# A nanobody against a putative CoA-binding protein

The target is a putative CoA-binding protein from Actinomycetota, possibly one domain of a longer chain. The site is a stretch of loops with a short helical segment.

Target sequence: MDIAQIVRDTKTIAVVGASANPARPSNEVYRYLRATGDYTLYPVNPTITELDGDQAYASLADLPVVPDLVDVFRRTEELPGVLAEVLALPTRPKTLWLQEGLIDEAVAAEARAAGMSVVMDRCLKVEHARLR

Starting nanobody: EVQLVESGGGLVQAGGSLRLSCAASGRTDSIASMGWFRQAPGKERTFVARILWDSGSTYYADSVKGRFTISRDNAKNTVYLQMNSLKPEDTAIYYCAAFLRRPTPSPPVYWGQGTQVTVSS

A model of the two together, with the target as the first chain:
Amino acid sequence: MDIAQIVRDTKTIAVVGASANPARPSNEVYRYLRATGDYTLYPVNPTITELDGDQAYASLADLPVVPDLVDVFRRTEELPGVLAEVLALPTRPKTLWLQEGLIDEAVAAEARAAGMSVVMDRCLKVEHARLR
Amino acid sequence: EVQLVESGGGLVQAGGSLRLSCAASGRTDSIASMGWFRQAPGKERTFVARILWDSGSTYYADSVKGRFTISRDNAKNTVYLQMNSLKPEDTAIYYCAAFLRRPTPSPPVYWGQGTQVTVSS
């Protein structure tokens, strides 16, 4: 629940909705997080092959690890499907992070009931930068 | 370690149909998904469709939803793209891609040579 603790303790991040388009917020956040050197990043987007030399994965199920944090850049109506993918993983990620503009109290309640921390309507880049 | 051979391209009138095939050989047990990308003259290569090898789950670009269908034949290590209701803007070189099950440092994606699809008005 403590955002500062989440930012410090996270080591692996899946970026769901990662984009190669530099005009997209997900691209800006991905590049920022990569440049910090703090995290291992996994871009998740079936429509791209790579991002900054990192292989892109079609889904969370394709990842080589269960990520510590799932950072979501999808439309609000897609959030229940993203949660279903998260809950189908062999173990649970520690954090579900819904980027700016993404608020779904039902999704958040279900994720918390499964033992995850949930952050909504916050930018991971902004929160990381505050704690440097 | 994976070789991909596309076939089925050609010239077709608008409204027509084509079926592309991509046969994989070599270390095919490492493939997690296969897909199609296309490159129109003077443009970047863009996503068309992708299918997960084990589950059969499919993904499509918005521009082709309802018109194109990706499918697979696991026994033949082959992926297909059925293209219906073709439009002139579908004209491009179509490339087959194979994505590996486990990431390696690089490169994780294998490409075919491409097959030309030309849709005349």

All structures and binding effects here are computed; none of these binders has been made or assayed. Numbering is sequential along each chain, not by an antibody scheme.

Initially, binder F47, R50 and Y59 gather around target P46, while binder F37, F99 and W111 rest on target T49. Each variant is built on the baseline, the best design so far, and compared with it. Replacements are always in the binder.

## Around target P46, T49 and Q55

Y59→R + P108→I changes a CDR2 tyrosine lying against target P46 and a CDR3 proline against target Q55. Predicted binding is much weaker. No reliable pose emerges, and either lost ring could be responsible.

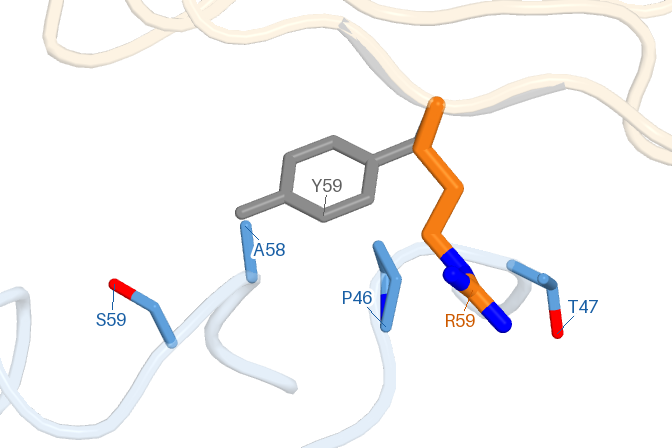
Y59→R overlaid on the earlier pose near target P46, T47, A58 and S59, with the old side chain gray, the new one orange and target residues blue. These views use one predicted model apiece and draw its polar contacts as dashes; some don't hold up in repeat predictions, and the text doesn't count them.

T104→D + V109→I alters two CDR3 residues: T104 has no stable target contact, and V109 only grazes target T49. Predicted affinity increases, making this the baseline. D104 also has no lasting contact, whereas I109 settles against T49. Isoleucine's extra carbon plausibly fills a gap, although the two replacements are not tried separately.

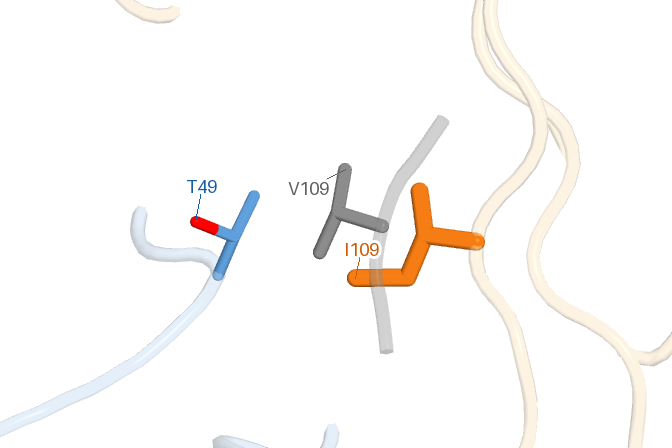
V109→I beside target T49.

## CDR2 and the target surface from P46 to D62

L52→G removes a CDR2 side chain that brushes target A58 and S59. Predicted binding is much stronger, and the variant becomes the baseline. The pose shifts, leaving G52 lightly touching target D62. Binder A32 now meets D62, F47 gains contact with target P46, and R50 adds a hydrogen bond to the backbone of target I48. Losing the leucine's bulk probably lets the neighbours seat better.

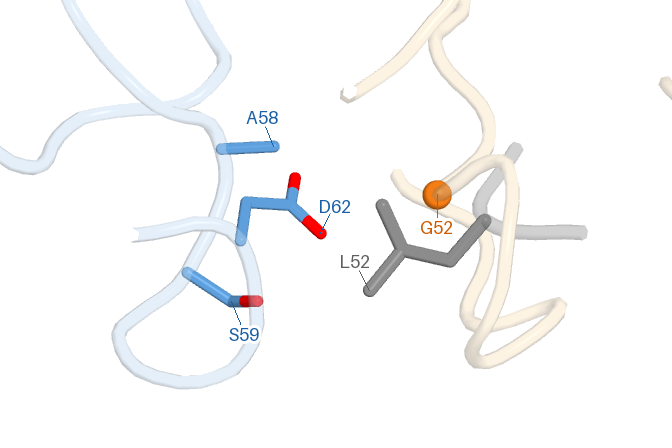
L52→G with target A58, S59 and D62.

G52→D puts a carboxylate where the glycine skims target D62. Predicted affinity decreases sharply. D52 hydrogen-bonds to target S59 but sits near the like-charged D62. Binder R102 and P108 gain contacts, while R101 stops pressing on target D62 and L63, and F99 leaves target Q55. Repulsion and restored bulk likely outweigh the new bond.

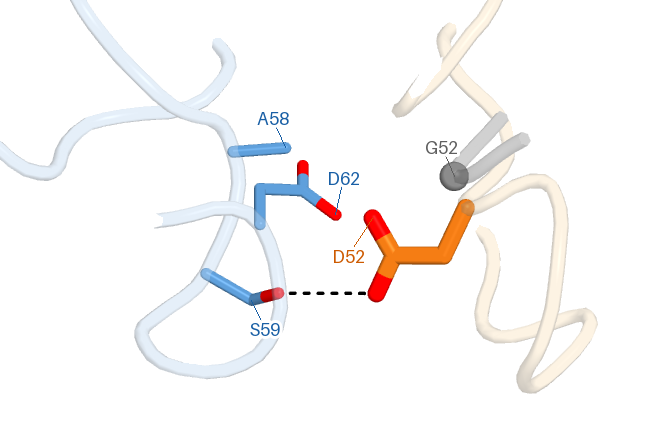
G52→D with target A58, S59 and D62.

R50→W replaces the CDR2 arginine that hydrogen-bonds to the backbone of target P46, I48 and A56 and lies against P46 and A58. The predicted result is far weaker binding, with no dependable pose. A rigid indole probably cannot reproduce the way arginine's branched tip donates to several backbone carbonyls.

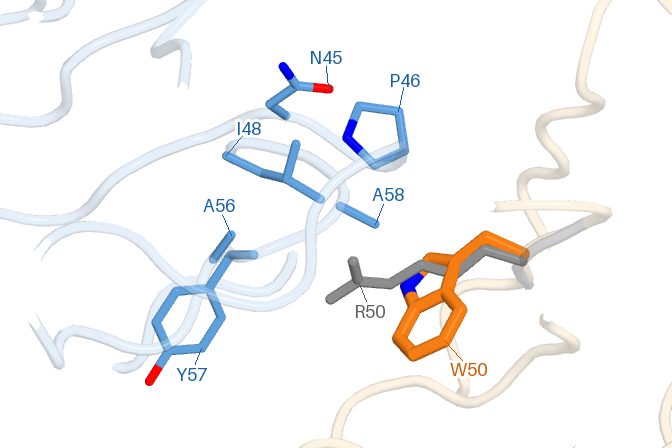
R50→W overlaid on the earlier pose, with target P46, I48, A56 and A58.

## CDR3 along target G53 to P64, and its CDR2 neighbours

R101→V + P108→H changes two CDR3 residues. R101 forms a salt bridge with target D62, hydrogen-bonds to its backbone and lies along D62, L63 and P64; P108 only grazes target Q55. Predicted affinity falls steeply, and the pose is uncertain. Valine lacks arginine's charge and reach, a likely cause, though H108 may contribute.

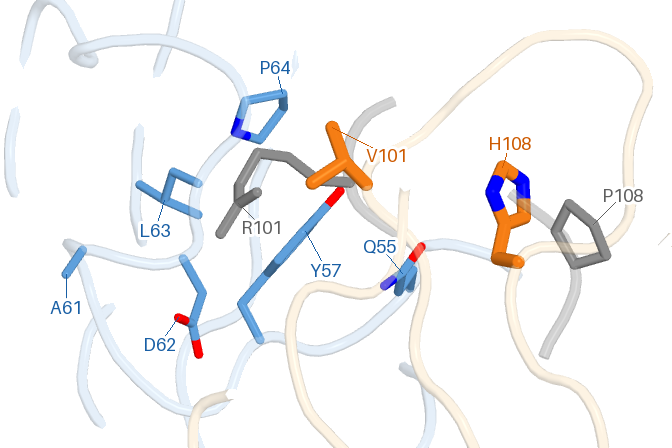
R101→V + P108→H with target Q55, D62, L63 and P64.

R101→H + P103→S replaces the same arginine at target D62, plus a CDR3 proline in faint contact with target Y42 and P64. Binding is predicted to be much weaker, without a trustworthy pose. Histidine is shorter and mostly neutral, so it probably cannot stand in for R101; losing the proline may also loosen the loop.

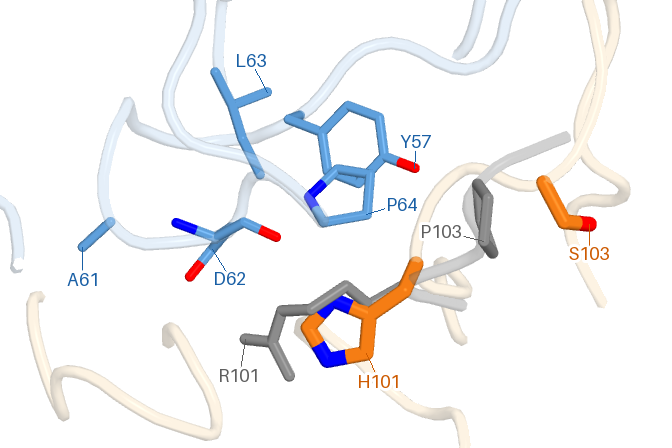
R101→H + P103→S overlaid on the earlier pose, with target A61, D62, L63 and P64.

Y59→R + P103→L exchanges the tyrosine, now against target P46 and A58, and that lightly touching proline. Predicted affinity decreases greatly, and no convincing pose is found. Both variants containing R59 fare poorly, which suggests that this nonpolar patch dislikes a charge, but each carries another replacement.

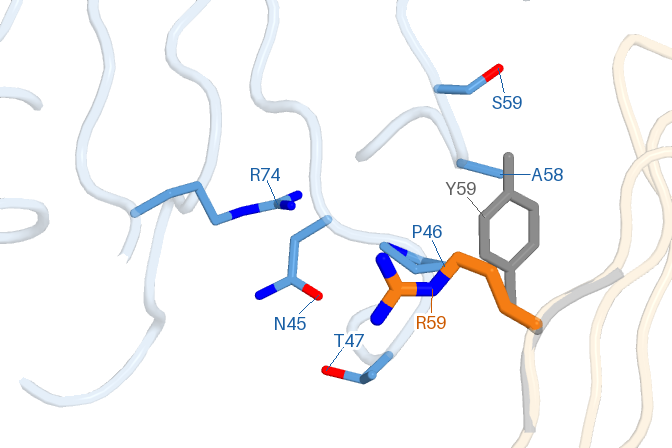
Y59→R overlaid on the earlier pose, with target P46, T47, A58 and S59.

S106→V removes a CDR3 hydroxyl from a residue that hydrogen-bonds to the backbone of target G53. Predicted binding is weaker. V106 keeps no steady contact, and binder R101 and P107 lose their packing against target D62 and Q55, respectively. The branched side chain may disturb the loop beyond simply removing a bond.

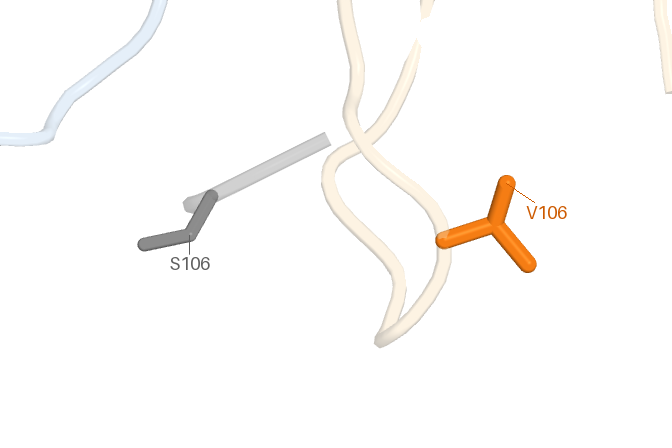
S106→V with the old binder overlaid on the new pose and no target residue near enough to draw.

R50→T shortens the arginine that bonds to the backbone of target P46, I48 and A56. Predicted affinity drops heavily, and no reliable pose remains. Threonine is presumably too short to reach those carbonyls. Taken with the tryptophan result, this suggests that neither bulk nor polarity alone is enough.

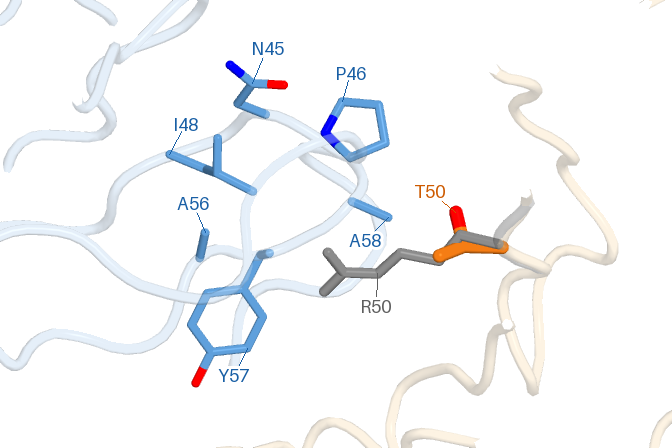
R50→T overlaid on the earlier pose, with target P46, I48, A56 and A58.

## CDR3 at target T49, Q55 and P64

F99→L + I109→L changes two CDR3 residues resting on target T49, with F99 also against Q55. Predicted binding is far weaker, and the binder cannot be placed with confidence. Both positions stay hydrophobic, so shape probably matters, whether the flat ring, isoleucine's branching or both.

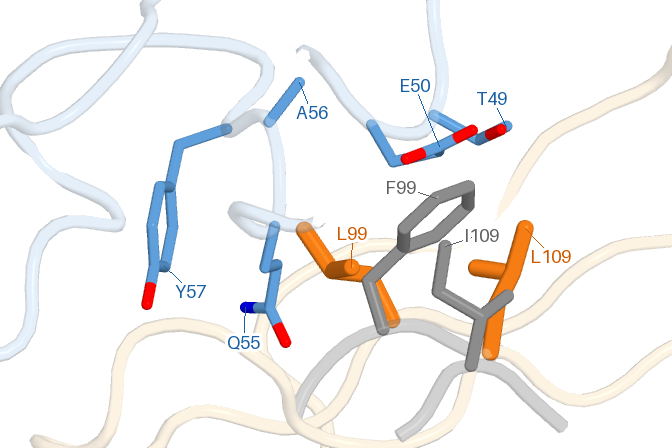
F99→L + I109→L with target T49, E50 and Q55.

P107→R replaces a CDR3 proline that lies against target Q55. Predicted affinity increases, and this variant is carried forward as the baseline. R107 has no stable target contact itself. However, binder R101 gains hydrogen bonds to the backbone of target Y57 and A61, and R102 to that of P64. R101 loses contact with L63, and S106 gives up its bond to G53, so that bond appears dispensable. Removing the proline may free the loop to lie better along the target.

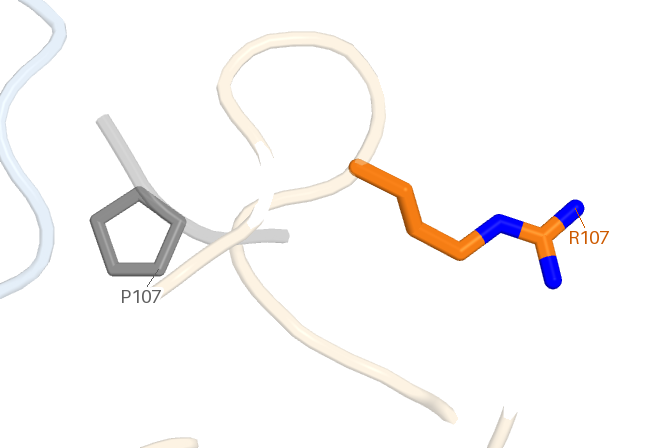
P107→R with the old binder overlaid on the new pose and no target residue near enough to draw.

Y59→L + R102→I replaces the tyrosine on target P46 and A58 and the CDR3 arginine that rests on target P64 and bonds to its backbone. Much weaker binding is predicted, with no settled pose. Losing the aromatic face or the arginine's polar reach could each account for this.

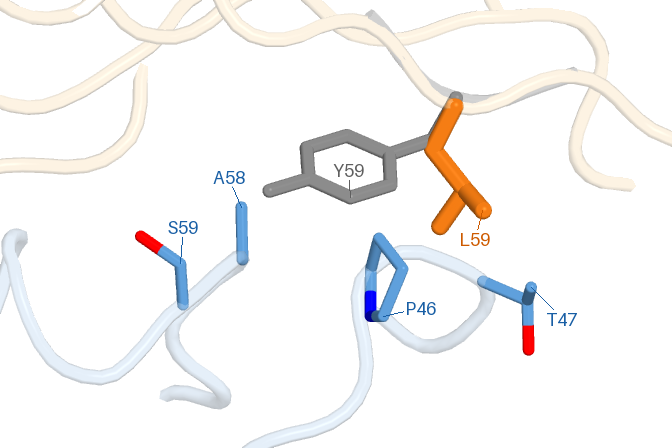
Y59→L overlaid on the earlier pose, with target P46, T47, A58 and S59.

## CDR1 beside target D62

S33→D adds a negative charge at a CDR1 serine that brushes target A58 and D62. Predicted affinity decreases sharply. D33 sits close to D62, and binder R101 loses its bond to the D62 backbone and its packing on D62 and P64. As at position 52, repulsion seems to unsettle the neighbouring arginine.

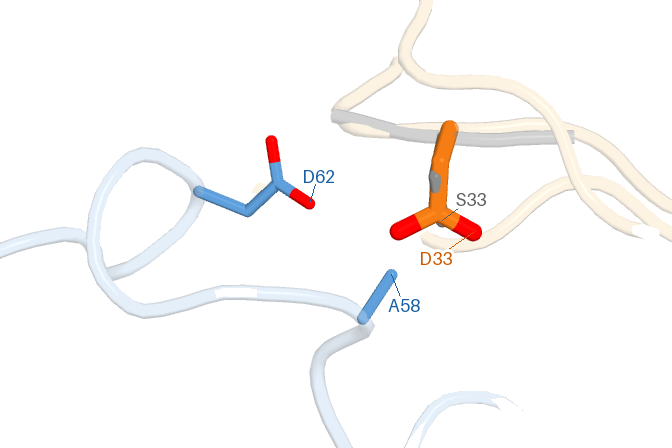
S33→D with target A58 and D62.

A32→R + P108→S changes the CDR1 alanine against target D62 and the CDR3 proline grazing target Q55. Predicted binding is much weaker. R32 does form a salt bridge with D62, and S108 meets Q55, but the pose shifts. Binder R50 loses its bond to target A56, F99 its contact with Q55, and L100 its backbone bond to Q55. The long arginine may push the binder out of register, or the serine may reshape CDR3.

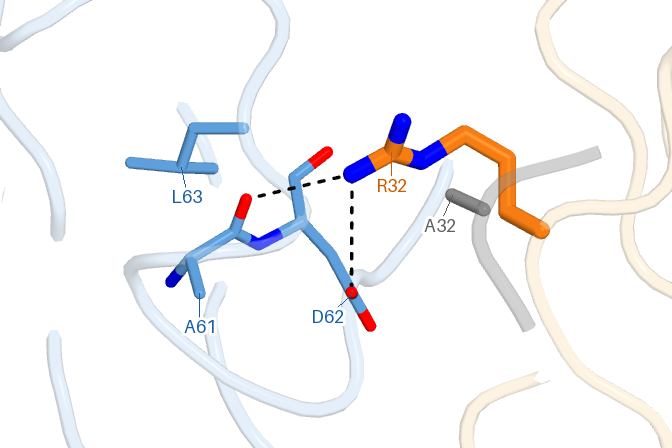
A32→R with target A61, D62 and L63.

## The packing around target T49 and P46

F99→T + I109→N puts polar side chains in place of the hydrophobic pair on target T49, where F99 also touches Q55. Predicted affinity falls greatly. The pose moves, and neither new residue holds a target contact, consistent with T49 needing a nonpolar cover.

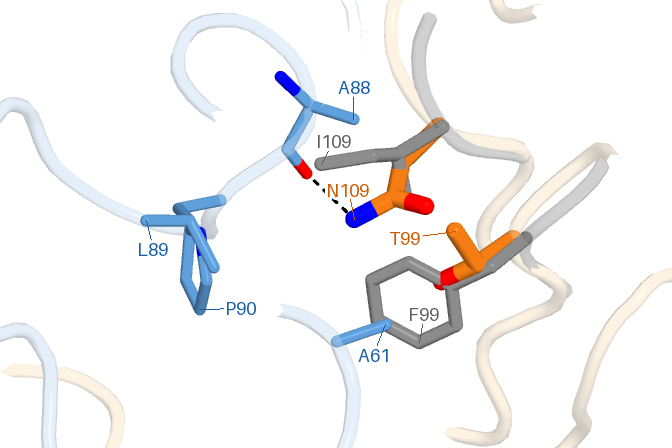
F99→T + I109→N with the old binder overlaid on the new pose, showing target A61, A88, L89 and P90.

Y59→M alone replaces the tyrosine against target P46 and A58. Predicted binding is far weaker. M59 still touches P46 but no longer A58. This isolates position 59 and suggests that a flexible chain cannot match a broad aromatic ring, a common partner for proline.

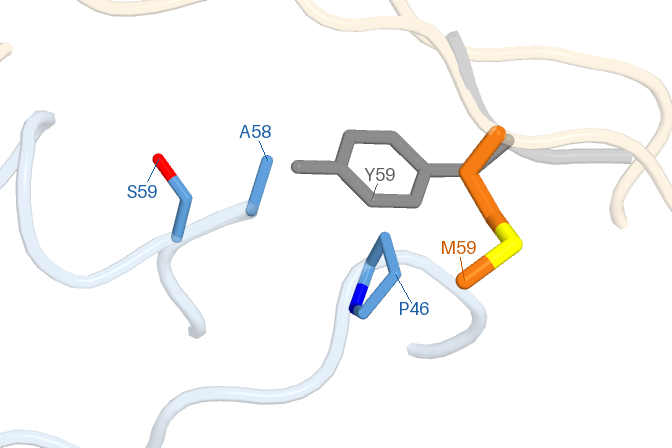
Y59→M with target P46, A58 and S59.

## What the target wants

The best design carries L52→G + T104→D + P107→R + V109→I. Its predicted binding is much stronger than the starting nanobody's, and its modelled interface is confident.

Final sequence: EVQLVESGGGLVQAGGSLRLSCAASGRTDSIASMGWFRQAPGKERTFVARIGWDSGSTYYADSVKGRFTISRDNAKNTVYLQMNSLKPEDTAIYYCAAFLRRPDPSRPIYWGQGTQVTVSS

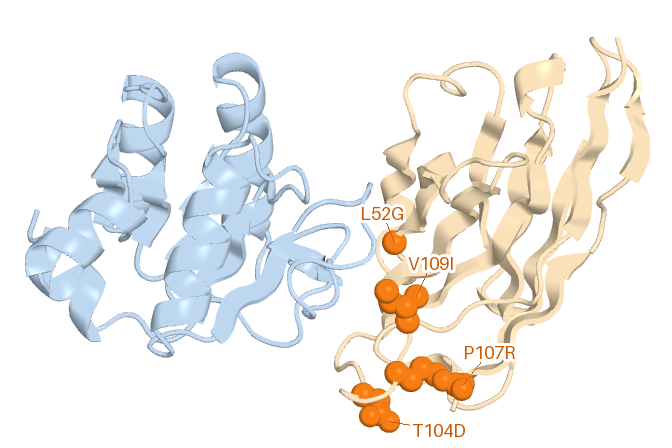
The final complex, with the target pale blue, the binder pale orange and side chains that differ from the start as orange spheres.

The predictions favor arginine at binder position 50, reaching the backbone of target P46, I48 and A56, and tyrosine at 59, spanning P46 and A58 beside binder F47. Target T49 suits a shaped hydrophobic cover of binder F37, F99, I109 and W111, although the framework residues are never varied.

Along target Q55 to P64, they favor backbone hydrogen bonds from binder L100, R101 and R102. The two arginines also pack against the target, though they are only replaced alongside other residues. Glycine is preferred at binder 52, and arginine over proline at 107, both probably for letting other residues fit.

The predictions argue against acidic side chains at binder 33 and 52 near target D62, valine at 106, and giving up R50 or the ring of Y59. A new salt bridge or hydrogen bond appears to be poor compensation when the surrounding contacts are disturbed.